# Designing a minibinder against hypoxanthine phosphoribosyltransferase

An arginine on one helix of this bacterial hypoxanthine phosphoribosyltransferase offers a binder both a positive charge and a long flank to pack against. Beside it lie strands and loops with accessible backbone groups. Our starting point is an 80-residue minibinder.

Target sequence: MPDSLKILFTHADIEQVIQRLARSIRQDFGQEEIVFVCVLKGSFIFTADLVRAVANPSVVDFIRISSYRNGMTHGNVAITKDLETDIQGKNVVIVEDIIDSGITLTSLRNMLLTRKPKALKICALIDKRARREVQIEGDYVGFSIDKGFVVGYGIDYAEKYRNLRDIFVVEEGE

Starting binder: MSDLSSEEFRAEMKRKLGDLATEKKLKKYVDQYEDYVMLMERYANLSEEERKKHVPPSKAFVKDMLKAFLEGEEEQRKSQ

Backbone model:
Amino acid sequence: MPDSLKILFTHADIEQVIQRLARSIRQDFGQEEIVFVCVLKGSFIFTADLVRAVANPSVVDFIRISSYRNGMTHGNVAITKDLETDIQGKNVVIVEDIIDSGITLTSLRNMLLTRKPKALKICALIDKRARREVQIEGDYVGFSIDKGFVVGYGIDYAEKYRNLRDIFVVEEGE
Amino acid sequence: MSDLSSEEFRAEMKRKLGDLATEKKLKKYVDQYEDYVMLMERYANLSEEERKKHVPPSKAFVKDMLKAFLEGEEEQRKSQ
């Protein structure tokens, strides 16, 4: 099991990318307050590091979304933990670990837009652009990969590996 | 590993994208290319023993990234 993991991005690689993302966010928002919306659970470590790197006055809040299966149409998003923060008139940055199909993220973005924030931006650590099924773009995007099942740095497989410092590719049959 | 500087990569993307090449999109793509240059340099500086633990970068991976960027922009063009 552990010997099937190869390092894709080290913690040092991740730190350098986070500093780049933070600079881009500061360029857009100056010294204004930012509400960071962490998409649970995979983004929690990335959010913690990103917020501290940006260093603007910050509110941190959390949202959990899933595919809705109990009596709702296929492809709908269910919010299982919603924001406590009123985001009307606020600068909001959604923080994702990975954008792949973009379906859930698009639904989340559209829902949060109805709450009339001053600005709504998307920051993602990893962009799997080749896996995109809808037209959505991250505003602040870290690494680009085309394939690979990744774990670590908050990203899990069956709730395992979130605590690893690096991001790894899971390799078949080792 | 990479044959292109950041400025050469930017020029290549601008040439291939034509009218779709906004400054914001070009900056985003150049930033991601520079991340790969950083990864390639880190990998090149690893000992032989450490390299066995890492995913090796390759030109094929960079080519696939370029293809995905260009195809994504073409799809956006068609939807507008």
């Amino acid at each position: 099991m552990p010997d099937s993991l190869k390092i894709l991005f080290t913690h040092a690689d991740i730190e350098q990318v986070i500093q780049r993302l933070a600079r881009s966010i500061r360029q857009d928002f100056g010294q204004e307050e930012i509400v960071f919306v962490c998409v649970l659970k995979g983004s929690f470590i990335f959010t913690a590091d990103l917020v501290r790197a940006v260093a603007n006055p910050s509110v941190v809040d959390f949202i959990r979304i899933s595919s809705y299966r109990n009596g709702m149409t296929h492809g709908n998003v269910a919010i299982t933990k919603d924001l406590e923060t009123d985001i009307q008139g606020k600068n909001v940055v959604i923080v994702e670990d990975i954008i792949d199909s973009g379906i859930t993220l698009t639904s989340l973005r559209n829902m949060l837009l109805t709450r009339k924030p001053k600005a709504l931006k998307i920051c993602a650590l990893i962009d799997k652009r080749a896996r995109r099924e809808v037209q959505i773009e991250g505003d602040y995007v870290g690494f680009s990969i085309d394939k690979g099942f990744v774990v670590g740095y908050g990203i899990d497989y069956a709730e395992k590996y979130r605590n690893l410092r690096d991001i790894f590719v899971v390799e078949e049959g080792e | 590993m990479s044959d292109l500087s950041s400025e050469e990569f930017r020029a290549e993307m601008k040439r291939k994208l034509g009218d779709l090449a906004t400054e914001k999109k070009l900056k985003k793509y150049v930033d991601q290319y520079e991340d790969y240059v950083m990864l390639m340099e880190r990998y090149a500086n690893l000992s032989e023993e450490e390299r066995k633990k890492h995913v090796p970068p390759s030109k094929a991976f960079v080519k696939d990234m370029l293809k995905a960027f260009l195809e994504g922009e073409e799809e956006q063009r068609k939807s507008q």

All structures here are computed, and each reported effect reflects a model's assessment of the interface, not an experiment. Every round changes the template, meaning the best binder so far.

## Round 1: Position 35

The first change is aspartate 35 to asparagine, in the binder's second helix, where the aspartate forms a salt bridge with target Arg20. The predicted effect is positive, and this becomes the template.

Asn35 hydrogen-bonds to the backbone of target Gly142, and binder Gln32 now reaches the backbone of target Ser144. An amide can donate hydrogen bonds where a carboxylate cannot, which probably suits this stretch of backbone.

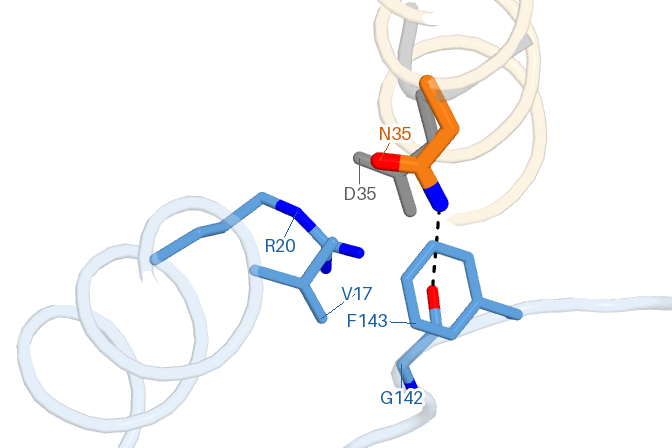
Aspartate 35 to asparagine near target Arg20 and Gly142, with the old side chain gray, the new one orange and target residues blue. Each close-up shows one of several predicted models, with close polar atoms joined by dashes; the text goes by what most predictions agree on, which may be fewer bonds.

## Round 2: Positions 19 and 35

Aspartate 19 to glutamate, at a loop position with no steady target contact, accompanies asparagine 35 to aspartate, which replaces the partner of target Gly142. The result is a poorer predicted binder.

Glu19 finds no lasting partner, while Asp35 returns to target Arg20. Together with round 1, this suggests that the backbone bond is worth more than the salt bridge.

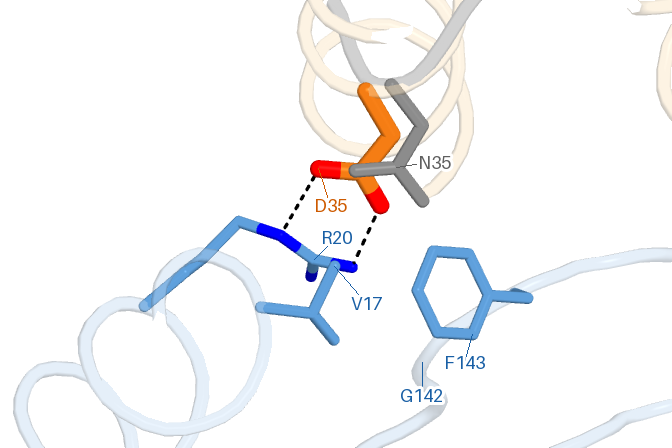
Asparagine 35 to aspartate, with target Arg20 and Gly142.

## Round 3: Positions 61 and 65

Phenylalanine 61 to histidine changes a loop residue resting on target Ser144, and methionine 65 to asparagine a fourth-helix residue that grazes target Arg129 and Ser144. Predicted binding is about level, so the template stays.

His61 touches Ser144 and Ile145, while Asn65 lies against Arg129 and hydrogen-bonds to Ser144. These polar replacements seem tolerated, without net benefit.

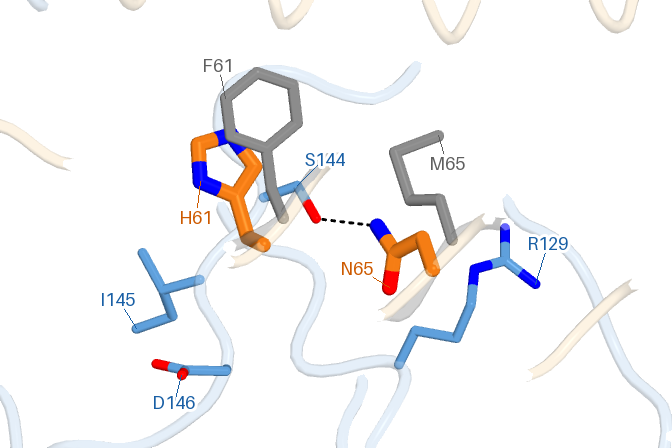
Phenylalanine 61 to histidine and methionine 65 to asparagine, beside target Arg129, Ser144 and Ile145.

## Round 4: Position 55

Next comes valine 55 to aspartate. This loop valine nestles against target Lys6, Leu8 and Val169, pairing its backbone with Ile7. The predicted loss is large.

The model can no longer place the binder reliably. The likely cause is the cost of pressing a carboxylate onto a largely hydrophobic patch.

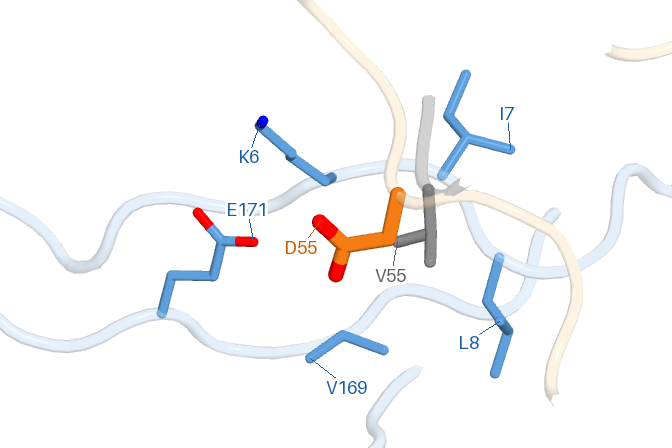
Valine 55 to aspartate, laid onto the earlier pose, with target Lys6, Ile7, Leu8 and Val169.

## Round 5: Positions 28, 31 and 38

The second helix takes lysine 28 to arginine, aspartate 31 to glutamate and methionine 38 to lysine. The old residues respectively bond to the target's Gly138 backbone, pair with Arg20, and cover Asp13 and Gln16. The predicted effect is negative.

Arg28 forms a salt bridge with target Glu137 and Glu31 keeps Arg20, but Lys38 only brushes Gln16. Losing the methionine's packing may matter, though the changes are not tested separately.

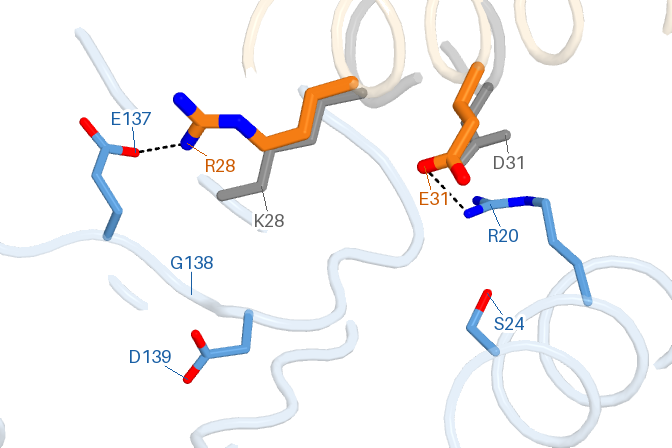
Lysine 28 to arginine and aspartate 31 to glutamate, near target Arg20, Glu137 and Gly138.

## Round 6: Positions 60, 62 and 63

Alanine 60 to tyrosine, valine 62 to proline and lysine 63 to proline alter the loop and the start of the fourth helix. Only the alanine has a steady contact, with target Asp146. This is a better predicted binder, and all three changes are kept.

Tyr60 spreads across target Leu8, Lys147, Gly148 and Val169, hydrogen-bonds to Glu171 and pairs its backbone with Asp146. Pro62 sits on target Ser144 and Ile145, and Pro63 on Asp146. Plausibly the aromatic ring fills space while the prolines stiffen the turn.

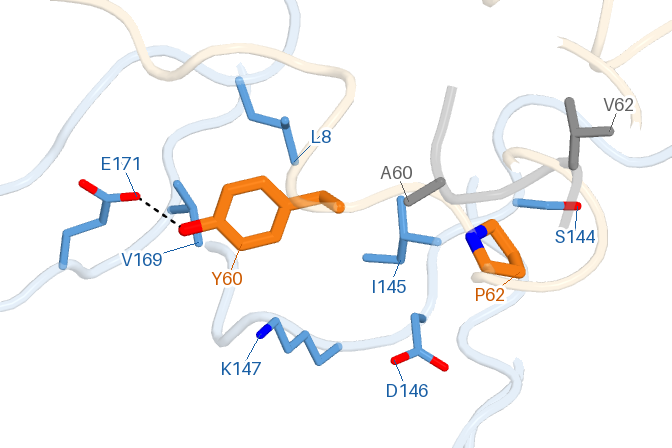
Alanine 60 to tyrosine and valine 62 to proline, with the old binder laid onto the new pose, near target Leu8, Ser144 and Asp146.

## Round 7: Position 60

Tyrosine 60 to leucine replaces the ring lying between target Leu8, Lys147, Gly148 and Val169. It brings a predicted loss.

Leu60 reaches only Leu8, and the bonds to target Asp146 and Glu171 disappear. Hydrophobicity alone appears insufficient without the tyrosine's breadth and reach.

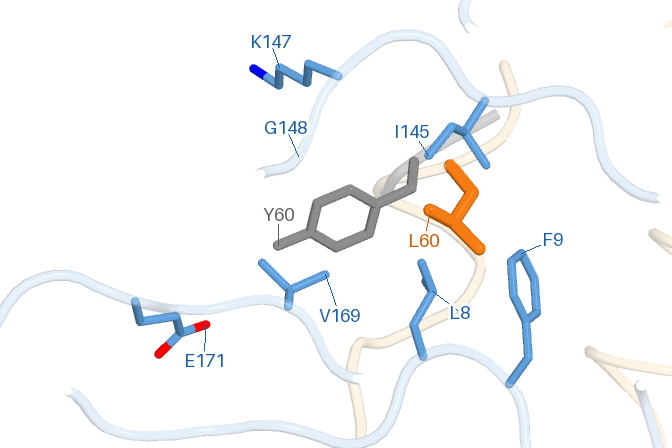
Tyrosine 60 to leucine, among target Leu8, Lys147, Gly148 and Val169.

## Round 8: Positions 27 and 55

Lysine 27 to glycine removes a second-helix side chain bonded to target Ser24, while valine 55 to methionine lengthens the one on target Lys6, Leu8, Val169 and Glu171. Predicted binding is poorer.

Met55 keeps the valine's contacts, but Gly27 has no steady partner, and binder Tyr60 loses its backbone bond to target Asp146. Glycine may also loosen the helix, and either change could be responsible.

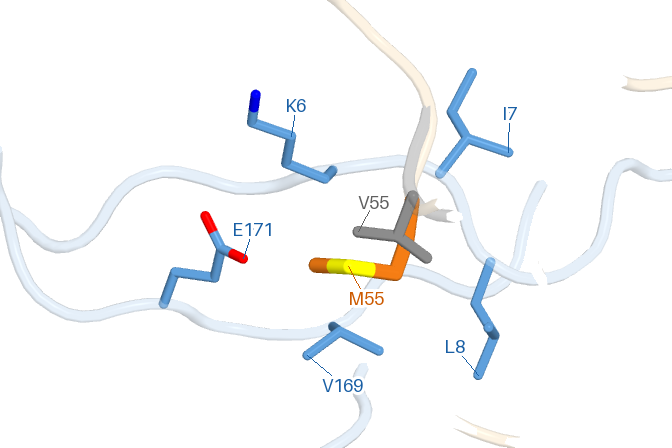
Valine 55 to methionine, against target Lys6, Leu8 and Val169.

## Round 9: Positions 59 and 72

Lysine 59 to histidine replaces a loop residue salt-bridged to target Glu171, and glycine 72 to isoleucine a fourth-helix residue without steady target contact. The pair gives a predicted gain and enters the template.

His59 merely skims target Lys147 and Ile72 makes no lasting contact, so the interface does not explain the gain. Replacing glycine might steady the helix.

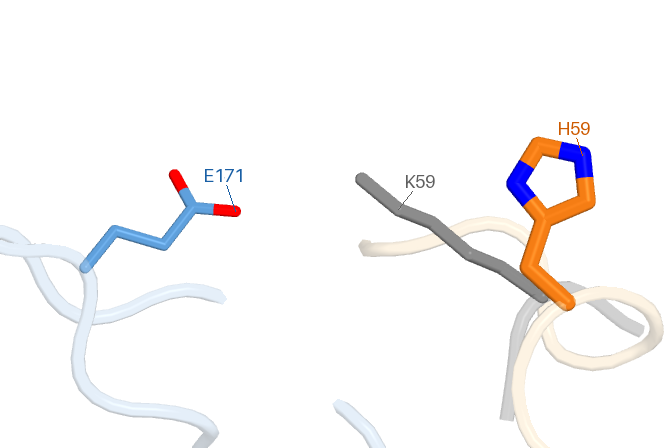
Lysine 59 to histidine, beside target Glu171.

## Round 10: Positions 28, 39 and 59

This round combines lysine 28 to leucine, leucine 39 to tryptophan and histidine 59 to tyrosine. Lys28 currently has no steady partner, Leu39 in the same helix rests on target Phe9 and Asp13, and His59 skims target Lys147. The predicted effect is strongly negative.

Leu28 meets target Arg129 and Val141, and Tyr59 meets Lys147 and Val169. However, Trp39 has no stable contact, and binder Tyr60 loses target Asp146, Lys147 and Gly148. The tryptophan may fit badly, or Tyr59 may displace its neighbor.

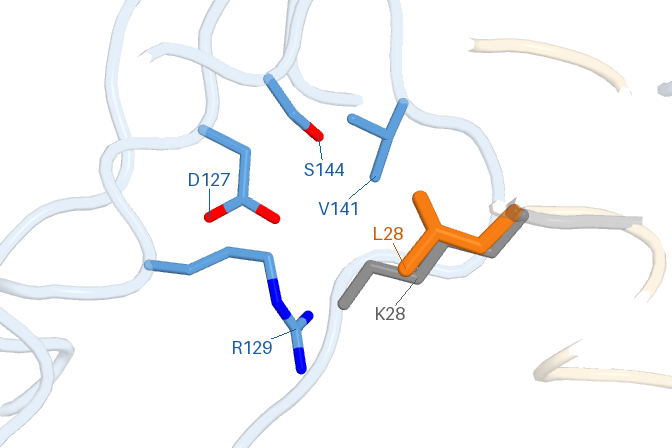
Lysine 28 to leucine, near target Arg129 and Val141.

## Round 11: Positions 28 and 54

Lysine 28 to serine, at that unpartnered helix position, comes with histidine 54 to valine, in the loop lying on target Ile7. The variant is a poorer predicted binder.

Ser28 remains unengaged and Val54 still touches Ile7, which explains little. The cost may be indirect, since binder Tyr60 slips off target Lys147 and Gly148.

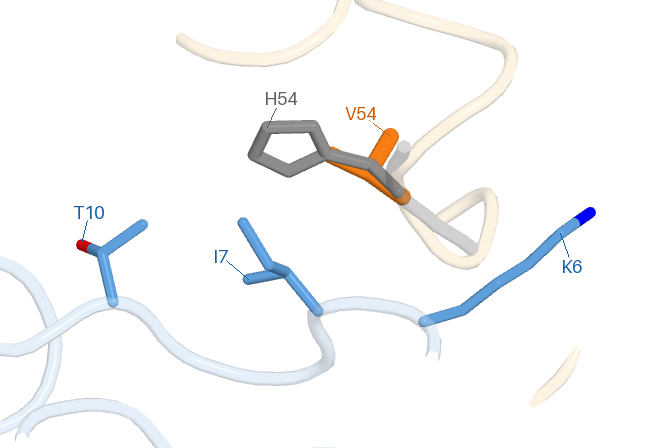
Histidine 54 to valine, next to target Ile7.

## Round 12: Positions 32 and 52

The changes are glutamine 32 to tyrosine and lysine 52 to glutamate. Gln32, in the second helix, bonds to the target backbone at Gly142 and Ser144 and lies against Phe143 and Ser144. Lys52, in the third, grazes target Lys6. A predicted loss follows.

Glu52 bonds to Lys6 through its backbone, but Tyr32 retains only the packing on Ser144. The glutamine's lost hydrogen bonds are the likelier cause.

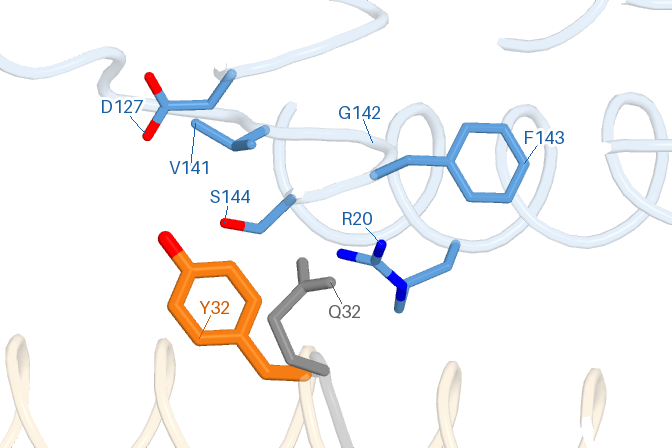
Glutamine 32 to tyrosine, with target Gly142, Phe143 and Ser144.

## Round 13: Positions 31, 32 and 60

Aspartate 31 to asparagine, glutamine 32 to glutamate and tyrosine 60 to leucine alter, respectively, the partners of target Arg20, the Gly142 and Ser144 backbone, and the Leu8 patch. The predicted effect is negative.

Asn31 hydrogen-bonds to target Arg20 and the backbone of Val141 and Gly142, while Glu32 engages Arg129 and Ser144. Leu60 touches target Leu8 and Phe9 and bonds through its backbone to Arg129, but lacks the tyrosine's wider footprint. Given round 7, it could account for the loss.

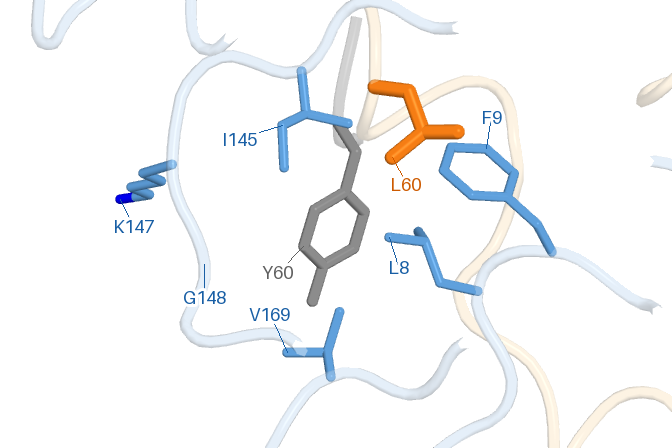
Tyrosine 60 to leucine, with target Leu8, Phe9, Lys147 and Val169.

## Round 14: Position 61

Phenylalanine 61 to tyrosine adds a hydroxyl to a loop residue now only glancing off target Ser144 and Asp146. The predicted effect is neutral, and the template stands.

Tyr61 makes the same faint contacts, suggesting that this side chain is peripheral.

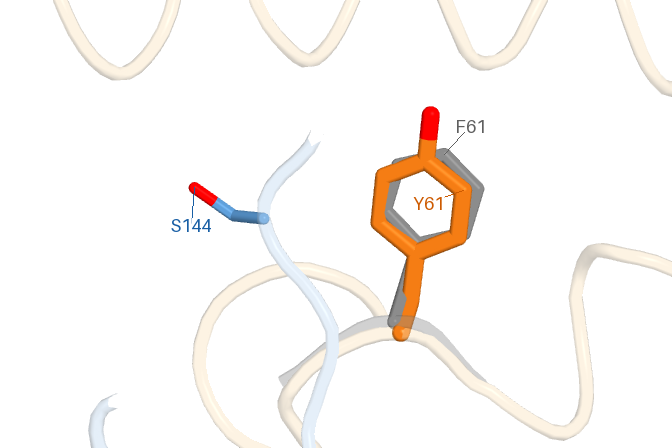
Phenylalanine 61 to tyrosine, near target Ser144.

## Round 15: Position 62

Proline 62 to methionine replaces the loop residue seated on target Ser144 and Ile145. This is a much poorer predicted binder.

Met62 lies on target Arg129 and Asp146 instead, and binder Asp64 loses its salt bridge to Arg129. Proline's compact ring and restricted backbone probably hold the turn in place.

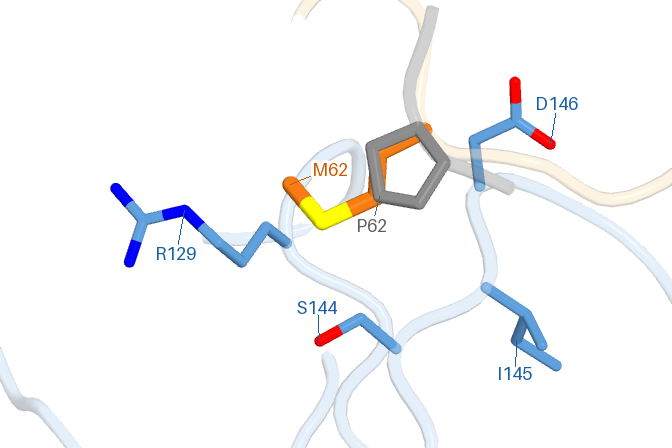
Proline 62 to methionine, among target Arg129, Ser144, Ile145 and Asp146.

## Round 16: Positions 42, 54 and 55

Here we have arginine 42 to lysine, histidine 54 to lysine and valine 55 to leucine. Arg42, in the second helix, salt-bridges target Asp13, touches Thr10 and bonds to the Leu8 backbone. His54 and Val55 line target Lys6 through Leu8. Together the changes cause a large predicted loss.

No dependable pose emerges. Lysine may be unable to match arginine's several bonds, but all three changes disturb the same region and none can be singled out.

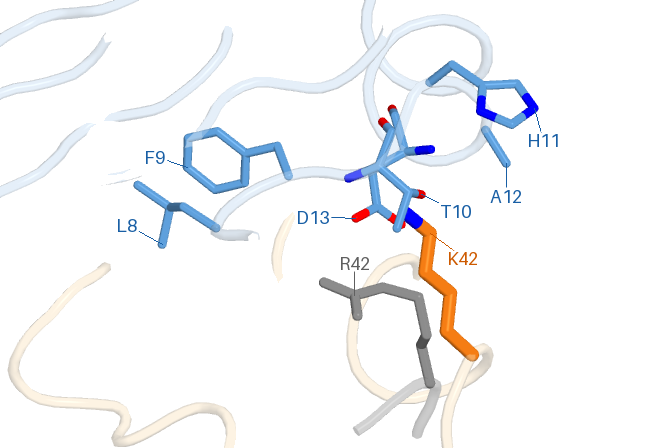
Arginine 42 to lysine, laid onto the earlier pose, with target Leu8, Thr10 and Asp13.

## What the target wants

The best design is the round 9 template, carrying Asn35, His59, Tyr60, Pro62, Pro63 and Ile72. It is a far better predicted binder than the start, with a confidently modelled interface.

Final binder: MSDLSSEEFRAEMKRKLGDLATEKKLKKYVDQYENYVMLMERYANLSEEERKKHVPPSHYFPPDMLKAFLEIEEEQRKSQ

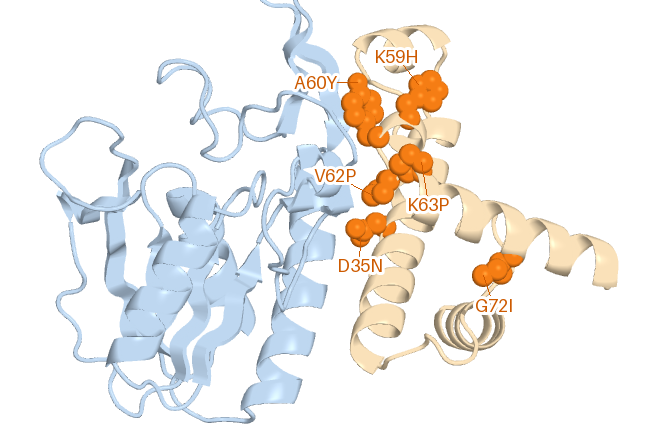
The final complex, with the target pale blue, the binder pale orange and side chains that differ from the start as orange spheres.

Along the binder's second helix, the predictions favor amides at 32 and 35 for the target backbone around Gly142, with Asp31 facing target Arg20. They also support keeping binder Met38, Leu39 and Arg42 around target Asp13, although these were only changed in combinations.

In the loop, they favor a compact hydrophobic valine at 55 against target Leu8, a broad tyrosine at 60 reaching target Lys147, Gly148 and Val169, and a rigid proline at 62 on target Ser144 and Ile145. Binder position 61 looks permissive. The predictions argue against a negative charge at 55, leucine at 60, a long flexible side chain at 62, and trading the backbone hydrogen bond at 35 for a salt bridge.